# Replacements at the interface of a minibinder with leucyl/phenylalanyl-tRNA--protein transferase

The starting design was a 94-residue minibinder that lay against bacterial leucyl/phenylalanyl-tRNA--protein transferase through its second strand and first helix.

Target sequence: MTIYKLDERIAFPYPEYAEEDGLLAVGGDLSMDRLLLAYENGIFPWYNEGEEILWWCPKERYIIRPDKVHISKTMKRIINSGEFKVTFNNDFYGVITSCKEIRENEEGTWITDDMRNAYLNLFNNGYASSVEVYKDEELVGGIYGVKIGKCFFGESMFSRVSNGSKMALIALCEKLEEEDFKFLDCQFHTEHLESMGGESINWNEFTGMLKY

Starting binder sequence: MREFRIRIRFDGQVLVYPLLSDDEDSEENMRLILVIVRGVLRRRGIRSRLRVRMSSSSGASREFDLDDEDAFERAVRFLERGGDEIDVNVRRLN

Predicted complex (target, then binder):
Amino acid sequence: MTIYKLDERIAFPYPEYAEEDGLLAVGGDLSMDRLLLAYENGIFPWYNEGEEILWWCPKERYIIRPDKVHISKTMKRIINSGEFKVTFNNDFYGVITSCKEIRENEEGTWITDDMRNAYLNLFNNGYASSVEVYKDEELVGGIYGVKIGKCFFGESMFSRVSNGSKMALIALCEKLEEEDFKFLDCQFHTEHLESMGGESINWNEFTGMLKY
Amino acid sequence: MREFRIRIRFDGQVLVYPLLSDDEDSEENMRLILVIVRGVLRRRGIRSRLRVRMSSSSGASREFDLDDEDAFERAVRFLERGGDEIDVNVRRLN
């Protein structure tokens, strides 16, 4: 496997050339055409502010099937209580900005200003979506991602109160199920996503879902 | 076309990353190598601050804190004149 430095051409190495940890390429840009080509091939940017872009395509992909999201007894009660109000695509900028802020406070952020601007451009062109979770009219949770055909690539989520991000994820999965989406892509495994019904799938299965 | 071999040693592991770059600028290629090193370590979830010793096949060597941008840029300029095999020894700071 070899990491390639990208140039101005809208192109990527074959995704199967990614390293075992998923690293595929360095450089390029965040133009809409490049981002769309990346997501169509299961490639996503994940890098530090002020640095060259790193492009990843994990060989083992972590997903949630929309009809398989786990909803605990506690979450069912919270949903039925009316404590949270959920909207879709109401405040994409607010959601991505909140995700950026939370990450900056915890571990530094991979959601750079350039990424925020690029993903807002995707949203304005119909390739990205967000879920907003409100409590007492305050934005307290959310999730955003990129949609290509019937595949949704979850980018980041945030919570300012207990269960805000769980509420957003459940609402997203219900919407994705209603619209016959194949999966919610989560890129990398986490114990939190596992507790929410995530599963690993291999590259051949993942790419089969992307193409059809 | 420049080909580099990046060996990253930490926690008793050795990771090898070949890099193929069409850029002839040695300083830029060294910067890409450091960006790769940071990304690989972040991908593995390492939370502690890190100190690295980077050595080129020519024998040139620099040690710096991975998150110190000024030291990083000085290391890039110092190491750019080295060879195409880069060793990165990583240790945690407490």

The binder's strand paired with the backbone of target Ile3 and Lys5. Its helix crossed a surface bearing the target's acidic Glu51 and Glu52 and aromatic Trp46, Trp56 and Phe188. All structures and binding effects were model predictions, and experiments might show otherwise. Each step was compared with the template, the best design up to that point.

## The helix and the loop before it

Under G39W and R42N, both in the helix, predicted affinity fell steeply. Binder Gly39 had grazed target Trp46, Leu54 and Trp56, while binder Arg42 had rested on target Trp46 and hydrogen-bonded to Asn48 and the Gly108 backbone. The variant could not be placed reliably. Crowding by tryptophan was plausible, but could not be separated from the loss of arginine.

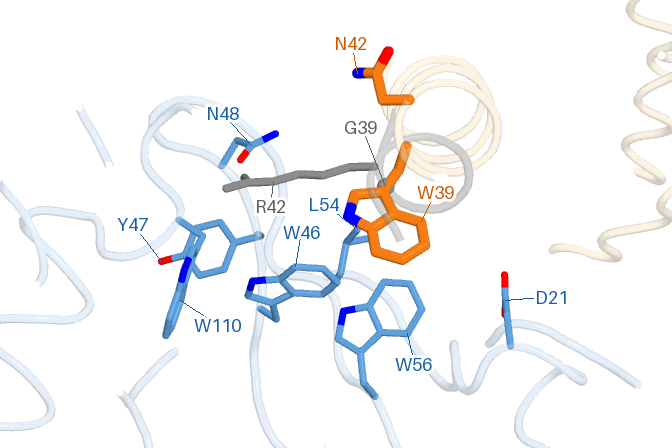
G39W and R42N near target Trp46, Asn48 and Trp56, with old side chains gray, new ones orange and target residues blue. These views use one predicted model apiece and draw its polar contacts as dashes; the text goes by what most predictions agree on, which may be fewer bonds.

The model indicated that R42K left the interface about as strong, and the template was kept. Lysine lost the bond to target Gly108 but still met Trp46 and hydrogen-bonded to Asn48, suggesting that another long, positive side chain could serve.

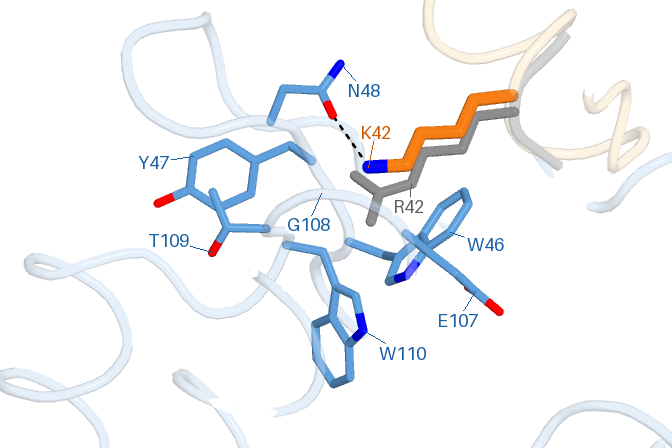
R42K with target Trp46, Asn48 and Gly108.

When the loop replacement D23S was modeled, the complex was stabilized, and this variant became the template. Serine lay against target Lys5 as aspartate had, while binder Glu28 was no longer close to the like-charged target Glu52. Reduced repulsion may have contributed.

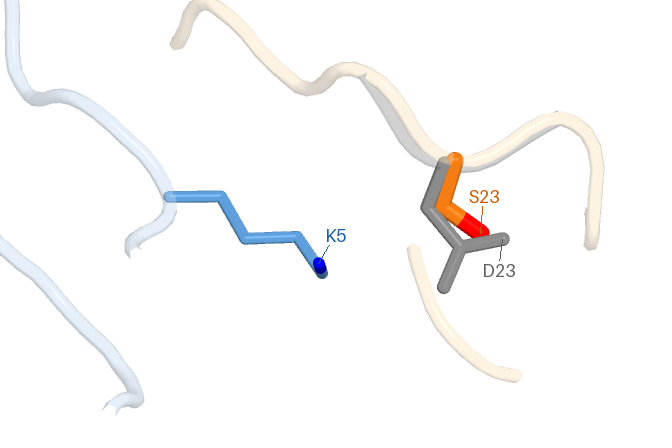
D23S beside target Lys5.

R42Y left the design a much weaker binder in the prediction. Tyrosine still touched target Trp46 but lost Asn48, and binder Arg43 lost its hydrogen bond to the target Asp21 backbone. A rigid, neutral ring apparently could not replace a flexible, charged chain.

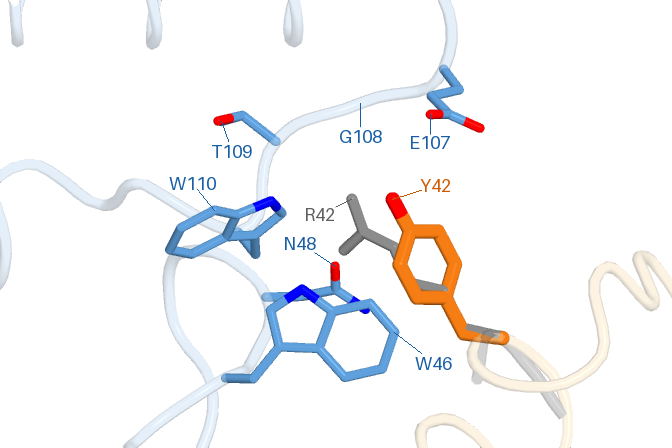
R42Y with target Trp46 and Asn48.

With L19V in the strand and R42Y together, the modeled complex seemed far more loosely bound. Binder Leu19 had sat against target Ile3, but the variant had no dependable placement from which to read new contacts. Since R42Y alone had been costly, the part played by valine was unknown.

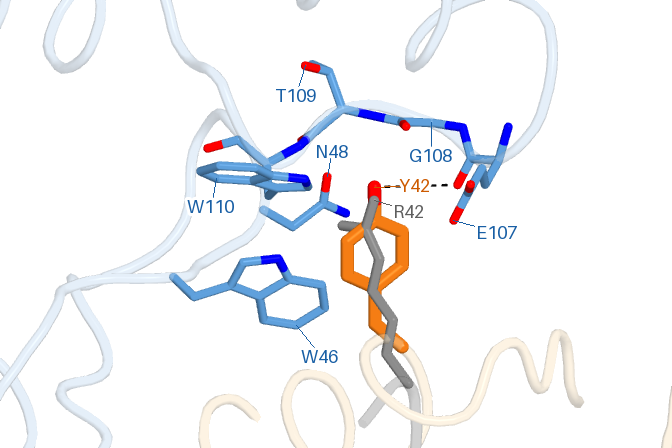
R42Y from the paired replacement, near target Trp46 and Asn48.

In this model, the helix replacements E28Q and R43T appeared to leave the design worse at binding. Binder position 28 remained marginal to the interface. Threonine kept Arg43's contacts with target Trp46 and Trp56 but missed Phe188 and the Asp21 backbone. Its shorter reach was a likely cause, though neither replacement was tested alone.

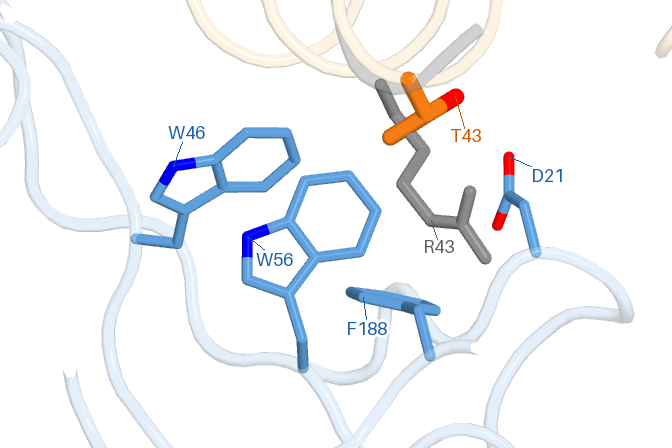
R43T with target Asp21, Trp46, Trp56 and Phe188.

## The strand and the adjoining helix face

Under L20F and L32G, computed affinity dropped sharply. In the strand, binder Leu20 had made backbone bonds to target Ile3 and Lys5 and leaned on Tyr4. In the helix, binder Leu32 had met target Lys5, Val26 and Glu52. No reliable arrangement emerged for the variant. Glycine may have removed packing and loosened the helix, although phenylalanine could also have interfered.

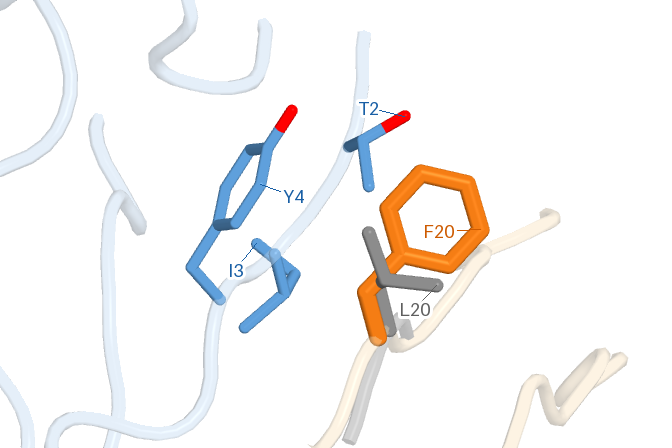
L20F with target Thr2, Ile3 and Tyr4.

According to the model, I36T weakened the interface. This helix isoleucine had nestled against target Ile3, whereas threonine only brushed target Leu23 and Leu54. A smaller, more polar side chain probably suited this hydrophobic patch less well.

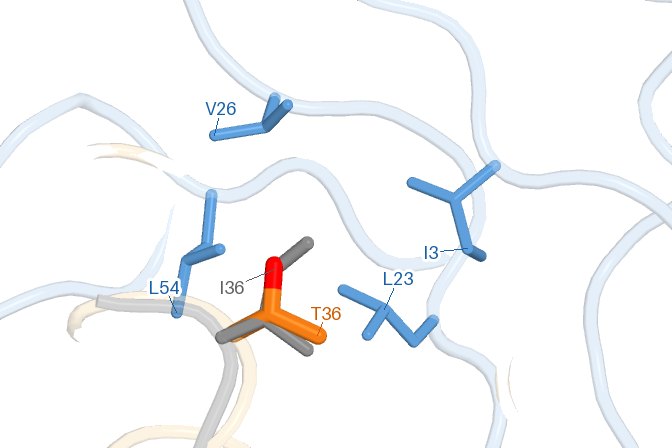
I36T among target Ile3, Leu23, Val26 and Leu54.

When V16T was modeled, the complex became more stable, and the replacement joined D23S in the template. Both side chains at this strand position scarcely reached target Glu19, and binder Tyr17 lost its contact with target Ile3. The contacts did not explain the gain.

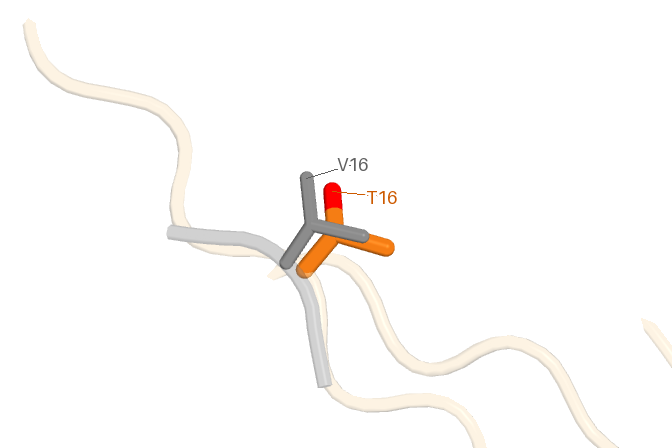
V16T, with no target residue near enough to be drawn.

## The charged helix face and its surroundings

R42L made the design a far weaker predicted binder. In this template, binder Arg42 lay against target Trp46 and Asn48 and formed a salt bridge with Glu51. Leucine retained only Trp46, implying, as tyrosine had, that nonpolar contact alone was insufficient.

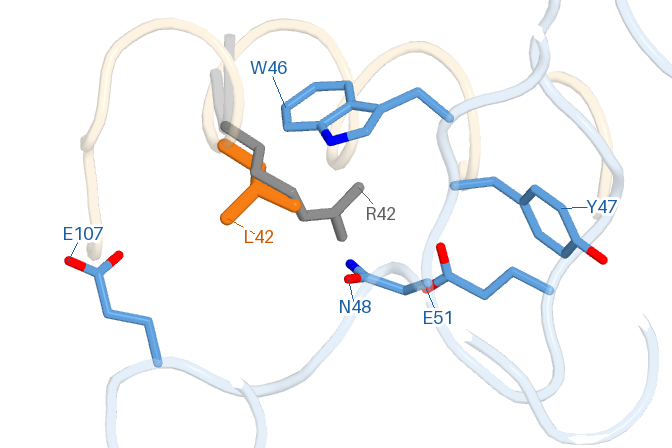
R42L with target Trp46, Asn48 and Glu51.

With R31Y in the helix and R47P in the following loop, the computed complex seemed much less tightly bound. Tyrosine exchanged binder Arg31's salt bridge to target Glu52 for packing against that residue and a hydrogen bond to the target Gly50 backbone. Binder position 47 lost a glancing contact with target Glu107. Either the missing charge pair or proline's backbone constraint could have been responsible.

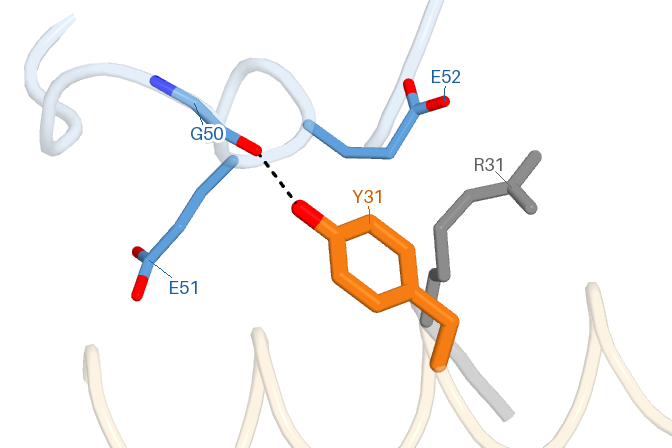
R31Y with target Gly50, Glu51 and Glu52.

In this model, R42P and R47K appeared to make the design far worse at binding. Neither new residue kept a consistent contact, so binder position 42 gave up target Trp46, Asn48 and Glu51. Proline, which also tends to disrupt helices, was the likelier cause, but it was not isolated.

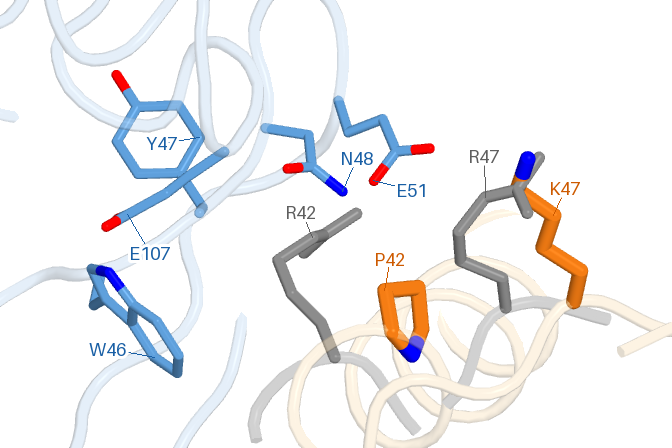
R42P and R47K with target Trp46, Asn48, Glu51 and Glu107.

Under L19M and R31Y, predicted affinity moved far downward. Methionine still met target Ile3, while tyrosine replaced the salt bridge to target Glu52 with packing and a backbone hydrogen bond. Binder Leu32, Val35 and Arg42 each lost some packing, although binder Glu28 gained a salt bridge to target Lys5. This step alone could not apportion the loss.

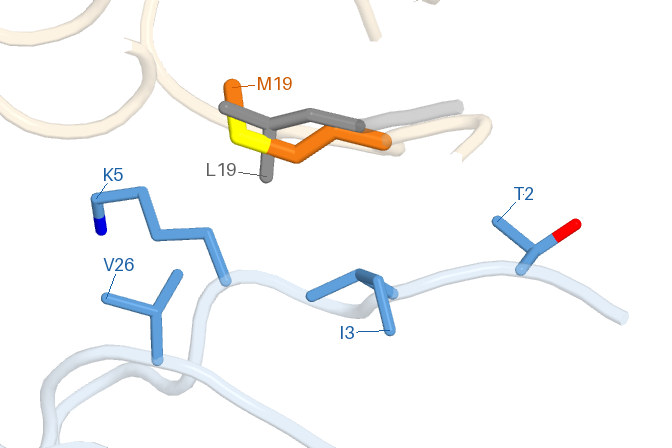
L19M from the paired replacement, near target Ile3 and Val26.

The model indicated that D22N and R43F weakened the interface. In the binder's loop, asparagine removed a like-charge approach to target Asp7 but reduced the salt bridge with target Lys5 to a hydrogen bond. Phenylalanine kept Arg43's aromatic partners but lost the bond to the target Asp21 backbone. Either polar loss might have mattered.

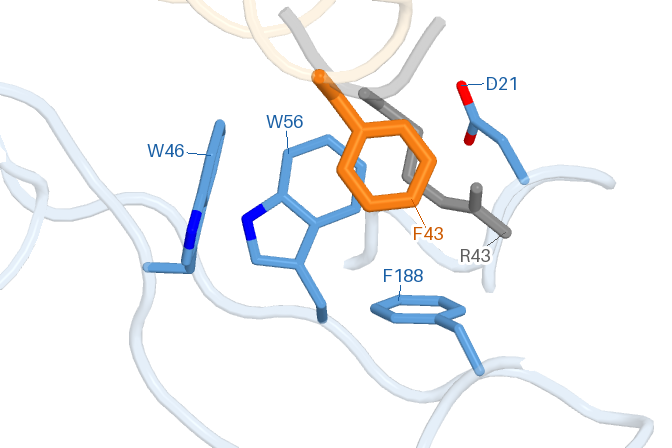
R43F with target Asp21, Trp46, Trp56 and Phe188.

When R47A was modeled, the complex was essentially unaffected, and the template stayed unchanged. Alanine gave up only the faint contact with target Glu107. The binder's Arg47 side chain therefore seemed dispensable, although this did not establish that proline was tolerated there.

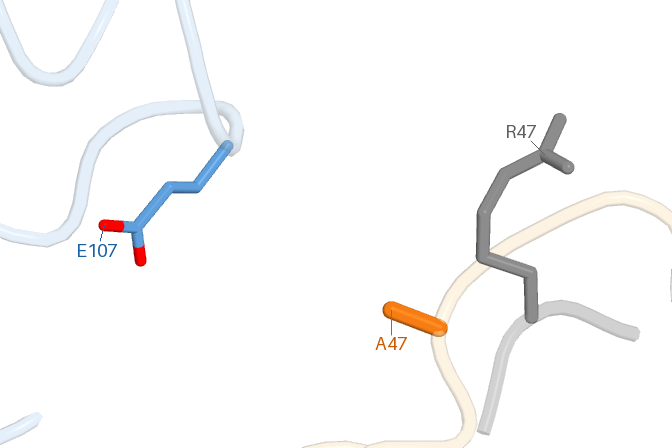
R47A near target Glu107.

## Nonpolar positions along the strand and helix

L19M alone left the design a much weaker binder by prediction. Methionine contacted target Ile3 just as leucine had, so the contacts offered no explanation. Leucine's branched shape may have fitted better, and this replacement could have accounted for much of the loss seen alongside R31Y.

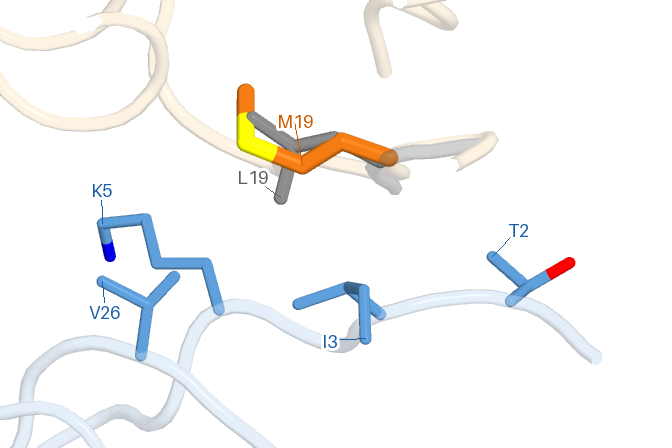
L19M with target Thr2, Ile3, Lys5 and Val26.

With V40E and R47N, the predicted complex seemed far looser. Binder Val40, in the helix, had lightly touched target Asp21, Leu23 and Trp56, and the variant could not be positioned with confidence. Given the tolerance of alanine at binder position 47, the more plausible cause was a new carboxylate beside acidic and hydrophobic target residues.

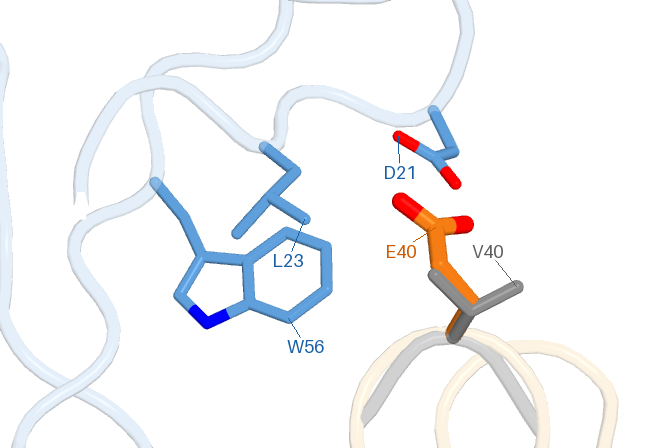
V40E laid onto the earlier design's pose, with target Asp21, Leu23 and Trp56.

In this model, L20E and V35A appeared to leave the design better at binding, and both entered the template. Binder Glu20 preserved the strand pairing and the contact with target Tyr4, and also reached Thr2. In the helix, binder Ala35 kept target Glu52 but released Glu51 and Leu54. Binder Ile36 gained target Val26, and binder Arg42 gained backbone bonds to target Glu107 and Gly108, while binder Arg43 lost its bond to target Asp21. The helix may have settled differently, but neither replacement could be credited alone.

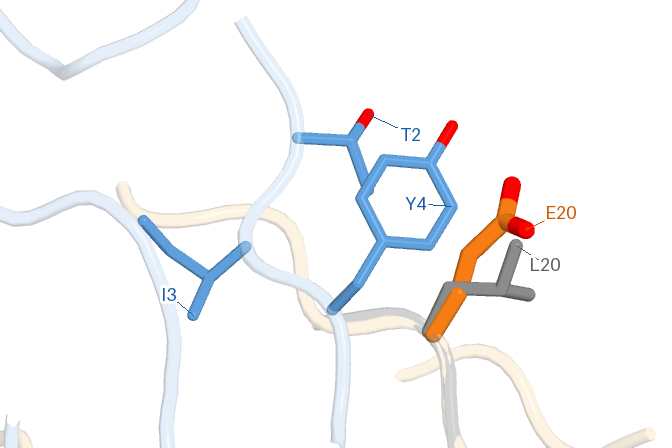
L20E with target Thr2, Ile3 and Tyr4.

## The whole interface

The best design of the series carried V16T, L20E, D23S and V35A. It ranked far above the start in predicted binding, with a confidently modeled interface.

Final binder sequence: MREFRIRIRFDGQVLTYPLESDSEDSEENMRLILAIVRGVLRRRGIRSRLRVRMSSSSGASREFDLDDEDAFERAVRFLERGGDEIDVNVRRLN

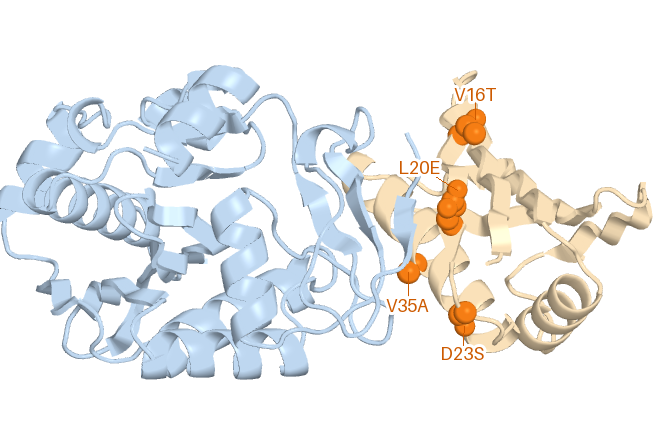
The final complex, with the target pale blue, the binder pale orange and side chains that differ from the start as orange spheres.

The predictions favored a binder strand paired with target Ile3 and Lys5 through the backbone of positions 18 and 20, with leucine at 19. Hydrophobic Ile36, and probably Leu32, supported it from the helix. Binder Thr16, Ser23 and the combination of Glu20 with Ala35 were also preferred, for less certain reasons.

On the binder's helix, the predictions favored a long, positive side chain at 42, arginine or lysine, able to lie against target Trp46 while reaching polar partners. Paired replacements gave more tentative support to binder Arg31 opposite target Glu52, binder Arg43 against the aromatic cluster and binder Asp22 beside target Lys5. They argued against tyrosine or leucine at binder position 42, methionine at 19 and threonine at 36 and, less directly, against glycine at 32, bulk at 39, an acid at 40 and proline at 42.